User: Which surface of this CTLH domain-containing protein does my 67-residue minibinder cover?

Target: MHKIEDNKDLQDIIYKIIEDHILYSCSIKTLNLWRRKFFTGLVTEEEEKQMTLRKNVIYFIRNKQTDLAFDLLYKENIFELSQEEDKVLYNLLSKLSFIDLIWNNQVEEAIEFAKKYLEKKNLEKLYSLIGYEELTDEIVEKTSSEMKRKEIMNNINSFLFYKMTGRKCSLLHSAVDYYDTLIQK

Starting binder: MKEAKELFKAILELLLGVLDYDDDDDDDDDDDDEDDDDDEDDGDERSEEKAEILAMLAEQWIKVLKE

Here is the predicted structure of the unmutated complex.
């Protein structure tokens, strides 16, 4: 019993959804291998540039070098501060940049960063972090009461993906969300 | 059909988990791998394994949808 190769149409759709998720995840080597294996093309220079930017930003944030991610995005003029979403992420990243500079014992650099980029209303609370001999995730979360680092990484990837593609999540995420809706009947 | 729906959801969840960027395996640099005791840790090997797992899960997804 063949469903005609309806199979091909279905296979094409599913492989595209998975390919899109590989692109979203910034897995450049995996995307190259996937496209070669299924003969769907090559990673373009533009795709590689965009994935590399997102990968580098996420790498810096994960490794407590958020000031480097912030500088990269600032130089690329990514933030449109007239837009509320851009402003929220800008503030989150600038606060985390300060925290990471303190975490890395770069107090003088952190103070200069704060003078240039942070709103004055945030300074008293953030400066209290300088007094700790050793920062921990618990201390940072208690002081900032903001998103966790992993959530910031996810939000910034979605934000950058949206800037490039018009979608905030991969097609696979959408499929999962849609399927959850169907199961709840 | 209820079992098919739950299998389908499990496949989707596994697909989402294969490429969690917290793993950080795909950005390894080949230049550093001339050390003898690290042949298995190359990022290219992990990328190939991920692509094969994704392909396997895709075939399971297709199979479930045909049923």
């Amino acid at each position: 019993m063949h469903k005609i190769e309806d199979n091909k149409d279905l296979q094409d759709i599913i492989y595209k959804i998975i390919e899109d998720h590989i692109l979203y995840s910034c897995s450049i080597k995996t995307l190259n291998l996937w496209r070669r294996k299924f003969f769907t093309g090559l990673v373009t220079e533009e795709e590689e540039k965009q994935m590399t930017l997102r990968k580098n930003v996420i790498y810096f944030i994960r490794n407590k070098q958020t000031d480097l991610a912030f500088d990269l995005l600032y130089k690329e003029n990514i933030f449109e501060l007239s837009q509320e979403e851009d402003k929220v992420l800008y503030n989150l990243l600038s606060k985390l940049s300060f925290i990471d500079l303190i975490w890395n014992n770069q107090v003088e650099e952190a103070i200069e960063f704060a003078k240039k980029y942070l709103e004055k209303k945030n300074l008293e609370k953030l400066y209290s972090l300088i007094g700790y001999e050793e920062l921990t995730d618990e201390i940072v979360e208690k002081t900032s009461s903001e998103m966790k680092r992993k959530e910031i990484m996810n939000n910034i990837n979605s934000f950058l993906f949206y800037k490039m593609t018009g979608r905030k999540c991969s097609l696979l995420h959408s499929a999962v969300d849609y399927y959850d809706t169907l199961i709840q009947k | 059909m209820k079992e098919a729906k739950e299998l389908f959801k499990a496949i989707l969840e596994l697909l989402l988990g294969v490429l969690d960027y917290d793993d950080d395996d795909d950005d390894d640099d080949d230049d550093d791998d001339e050390d003898d005791d690290d042949d298995e840790d190359d990022g290219d090997e992990r990328s190939e394994e991920k692509a094969e797992i994704l392909a396997m899960l895709a075939e399971q997804w297709i199979k479930v949808l045909k049923e």

Reply: It covers a largely hydrophobic, helical surface. Binder helix 1 lies along target L172, V176 and Y179, the following loop reaches target I58, and helix 3 crosses target I14, I18 and W34. All structures and binding effects here are predicted, not measured.

User: Is the L16V+D26R version a better binder than the incumbent, our starting design?

Reply: No, they're predicted to be on par, so the incumbent stays. The shorter V16 keeps target L172 and H173 but loses H21 and V176, while binder L65 gains target I14. Position 26 makes no lasting contact either way.

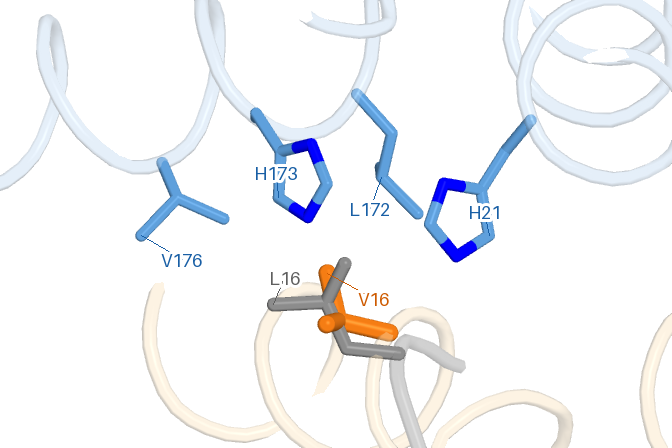
L16V beside target H21, L172, H173 and V176, with the old side chain gray, the new one orange and target residues blue. Each close-up shows one of several predicted models, with close polar atoms joined by dashes; the discussion ignores those that don't recur across predictions.

User: Is the binder worse after L19V+A51V+K66R?

Reply: No, it's predicted to bind better and becomes the incumbent. In helix 3, V51 rests against target L33 and W34, plausibly filling space alanine leaves empty. V19 trades contact with target H21 for a backbone hydrogen bond to S25, and R66 keeps lysine's bond to target N7. No single mutation can take the credit.

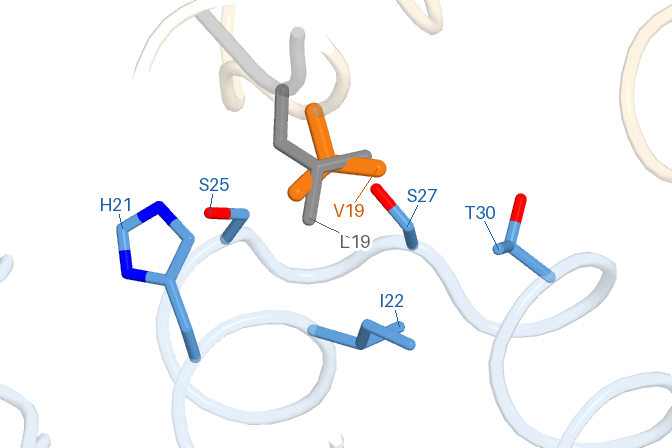
L19V with target H21, I22 and S25.

User: Could D24L+A58G give a tighter hold?

Reply: No, the modelled hold stays similar, and neither is kept. In helix 2, L24 exchanges a hydrogen bond to target S27 for packing against K55 and I58. G58 loses the methyl group that meets target Y15, so gains and losses may cancel.

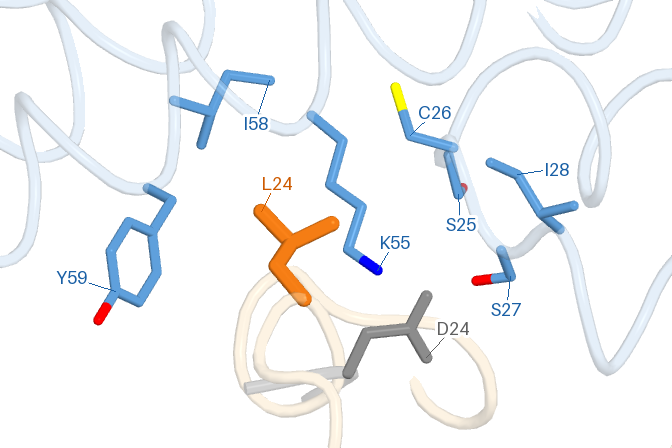
D24L with target S27, K55 and I58.

User: Is K9I+L65Y likely to gain or lose affinity?

Reply: It's predicted to lose a great deal, so both are dropped. In the incumbent, K9 grazes target D180, and L65 sits against target L10 and I14. The variant cannot be placed reliably, leaving no contacts to explain the loss.

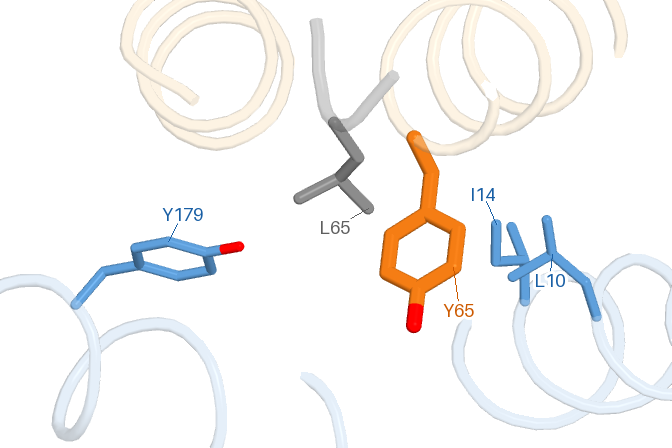
L65Y with target L10, I14 and Y179.

User: Does D20E+R66L make a better binder than the incumbent?

Reply: Yes, it's predicted to be better, and both carry forward. The longer E20 in the loop forms a salt bridge with target K150, replacing one from binder D22. L66 gives up the hydrogen bond to target N7 but adds hydrophobic contact with L10. Either mutation could be responsible.

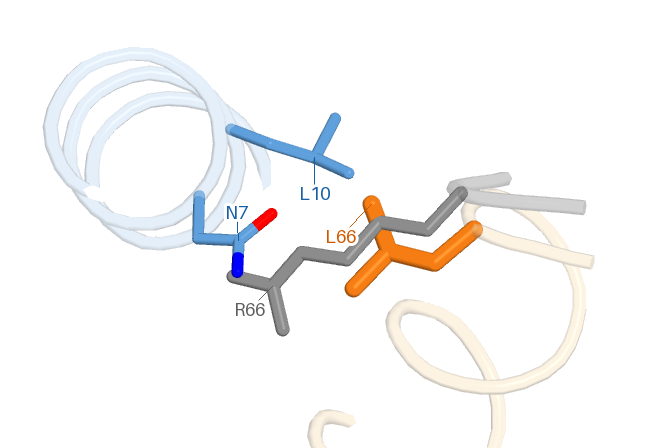
R66L with target N7 and L10.

User: Is binding worse after Y21G+S47K?

Reply: Yes, it's predicted to be far worse, and the incumbent stands. Glycine removes the ring that lies against target I58 and the hydrogen bonds to N154 and N157, and may loosen the loop. K47, like serine, touches target K29. The binder shifts, and its L12 and L15 lose hydrophobic contacts.

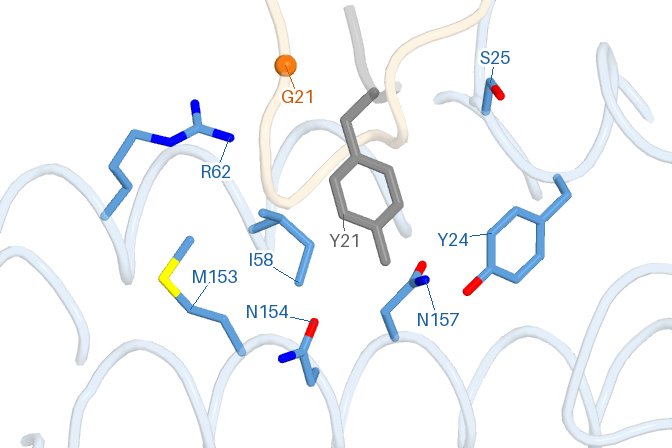
Y21G with target I58, R62, N154 and N157.

User: Could K5V+S47H tighten the hold?

Reply: No, the computed hold is similar, so neither is adopted. V5 meets target Y179, L182 and I183, where lysine only brushes I183. H47 keeps target K29 and adds a hydrogen bond to T30. Why these extra contacts bring no gain is unclear.

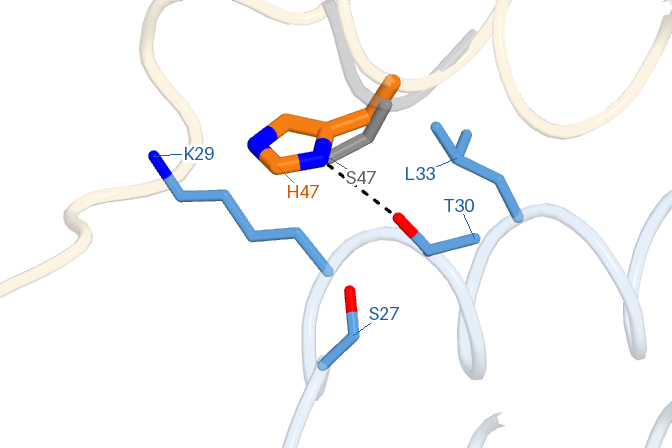
S47H with target K29 and T30.

User: Assess whether D23E+L66H is likely to gain or lose affinity.

Reply: It's expected to lose affinity and is set aside. Position 23 hardly reaches target R62 with either acid. H66 restores a hydrogen bond to target N7 but leaves L10, suggesting that this end of helix 3 prefers a nonpolar side chain.

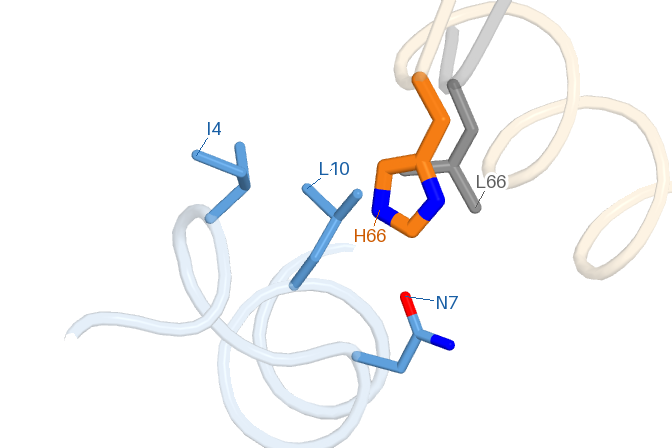
L66H with target I4, N7 and L10.

User: Is the L16I+L65Y version a better binder?

Reply: No, it's predicted to match the incumbent, which stays. I16 loses target V176 but keeps H21, L172 and H173, while Y65 keeps target L10 and loses I14. Since tyrosine is tolerated here, K9I becomes the likelier cause of the loss in the K9I+L65Y trial, though the backgrounds differ.

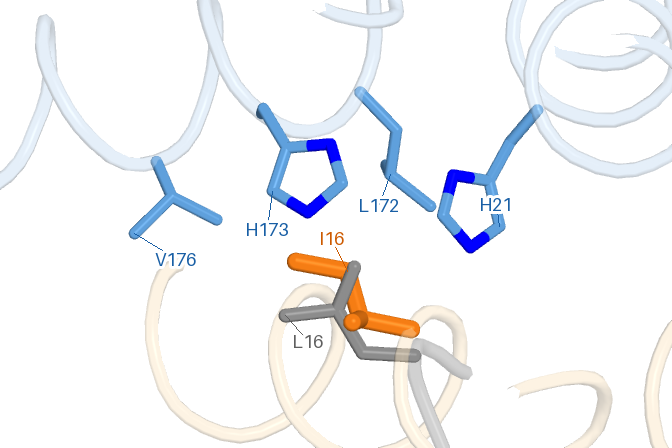
L16I with target H21, L172, H173 and V176.

User: Does L16W+L54T leave the binder worse off?

Reply: Yes, predicted binding is far worse, with no dependable pose, and both are discarded. Tryptophan may be too bulky for leucine's place between target H21 and H173. Threonine puts a small polar group where L54 meets the hydrophobic target residues I18, I22 and W34. Either could do the damage.

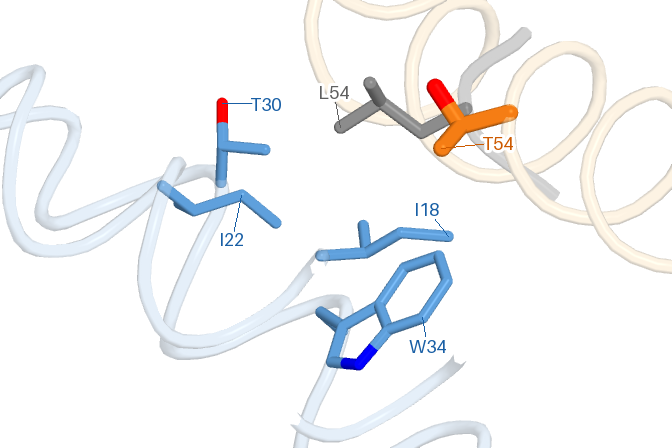
L54T with target I18, I22 and W34.

User: Could K5N+E6I give a tighter hold?

Reply: Yes, the modelled hold is tighter, making this the incumbent. N5 lies against target Y179, L182 and I183, and I6 reaches I183 where glutamate has no stable partner. Valine at position 5 makes the same contacts without a gain in its trial, which hints, without proof, that the hydrophobic I6 matters more.

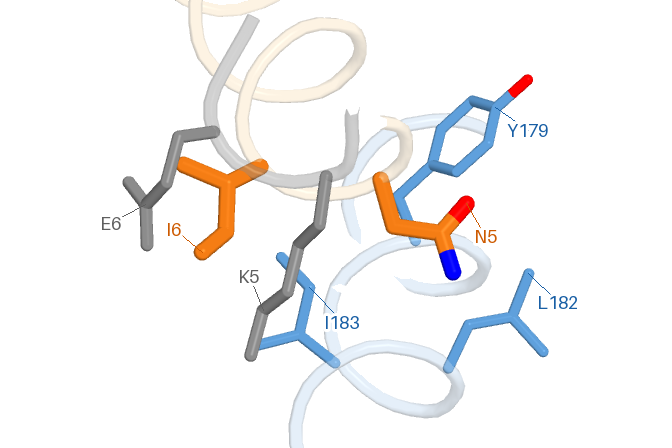
K5N+E6I with target Y179, L182 and I183.

User: Would Y21S+W61M gain or lose affinity?

Reply: It's predicted to lose affinity, so neither is kept. S21 loses tyrosine's contacts with target I58, N154 and N157. M61 retains only target I14, whereas tryptophan also spans I17, L172 and A175. Both aromatic rings probably cover surface that these smaller side chains cannot.

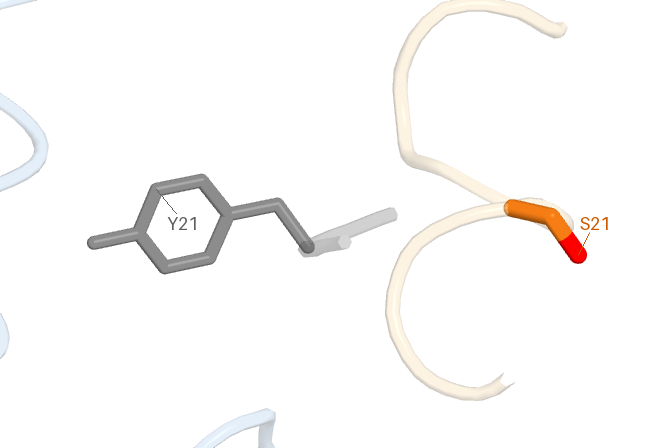
Y21S, with the old binder laid onto the new pose.

User: Is E20A+Y21L+L66I better than the incumbent?

Reply: No, they're computed to be on par, and the incumbent remains. A20 loses the salt bridge to target K150, and I66 only skims target L10. L21 loses the hydrogen bond to target N154 but still covers I58 and N157, so bulk may matter more here than that bond.

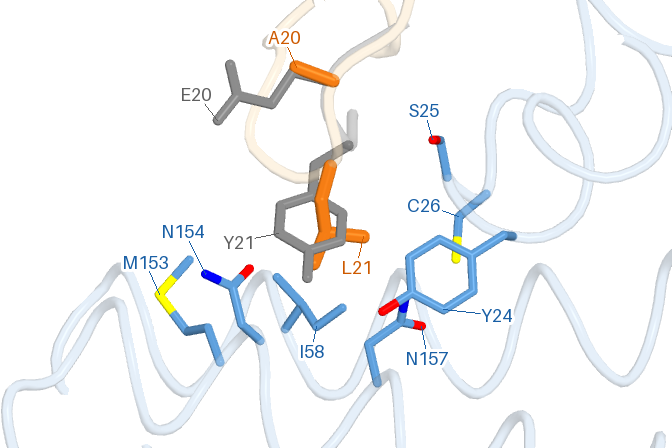
E20A+Y21L with target S25, I58, N154 and N157.

User: Is the binder worse after F8I+D25V?

Reply: No, it's predicted to bind better and takes over as incumbent. I8 meets target Y179, as phenylalanine does. In helix 2, V25 gives up a salt bridge with target K55 and finds no steady replacement, while binder N5 loses target I183. These contacts don't explain the gain.

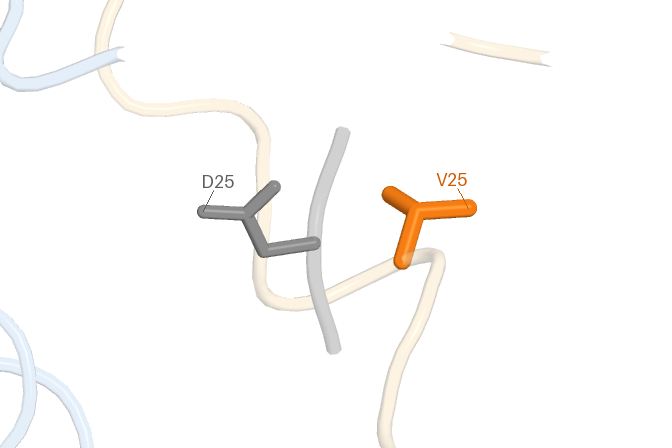
D25V, with the old binder laid onto the new pose.

User: Assess whether D29Y+S47A is likely to gain or lose affinity.

Reply: It's expected to lose heavily, and both are dropped. Loop position 29 has no stable target contact before or after, while A47 nearly lets go of target K29. The binder shifts, parting its I6 from target I183. Serine's hydroxyl may help set the pose, but an indirect effect of Y29 is also possible.

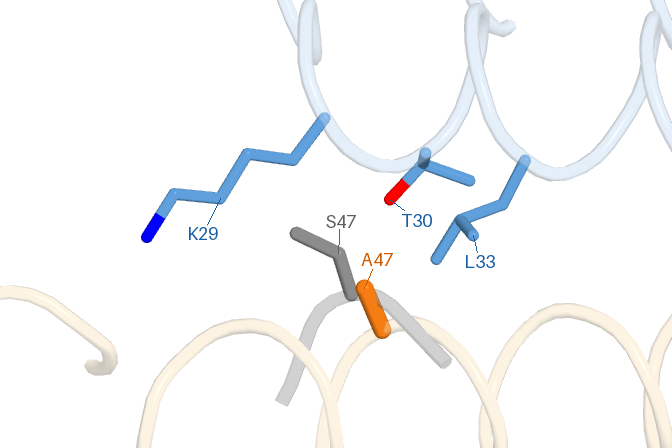
S47A with target K29, T30 and L33.

User: Which design is best overall, and what does this target want?

Reply: The best carries K5N+E6I+F8I+L19V+D20E+D25V+A51V+K66L. It's predicted to bind far better than the start, with a confidently modelled interface.

Its sequence: MKEANILIKAILELLLGVVEYDDDVDDDDDDDDEDDDDDEDDGDERSEEKVEILAMLAEQWIKVLLE

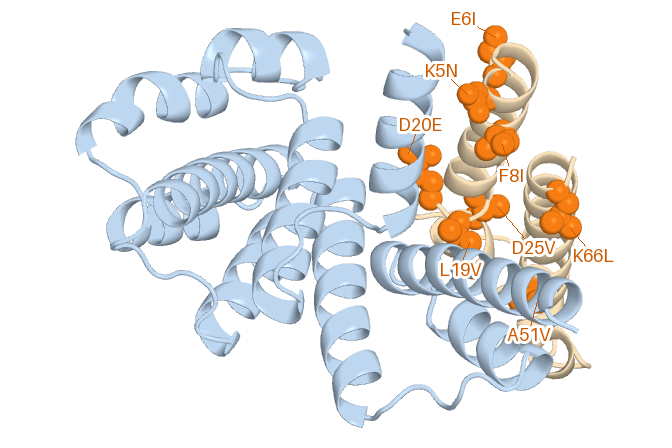
The final complex, with the target pale blue, the binder pale orange and side chains that differ from the start as orange spheres.

The predictions favor broad hydrophobic coverage, though every trial combines mutations, so individual preferences are inferred. In helix 1, binder I6, I8, L12, L15 and L16 cover the target's L172 to I183 stretch, with binder K9 pairing with target D180. Position 16 suits a medium aliphatic side chain, and loop position 21 suits tyrosine or leucine against target I58.

In helix 3, the predictions favor aliphatic V51 and L54 near target W34, the large W61 ring bridging target I14 and L172, and a nonpolar residue at 66. Serine or histidine is tolerated at 47.

They argue against the changes found in poorer binders: tiny residues at 21, tryptophan at 16, isoleucine at 9, threonine at 54, methionine at 61, histidine at 66, and alanine or lysine at 47.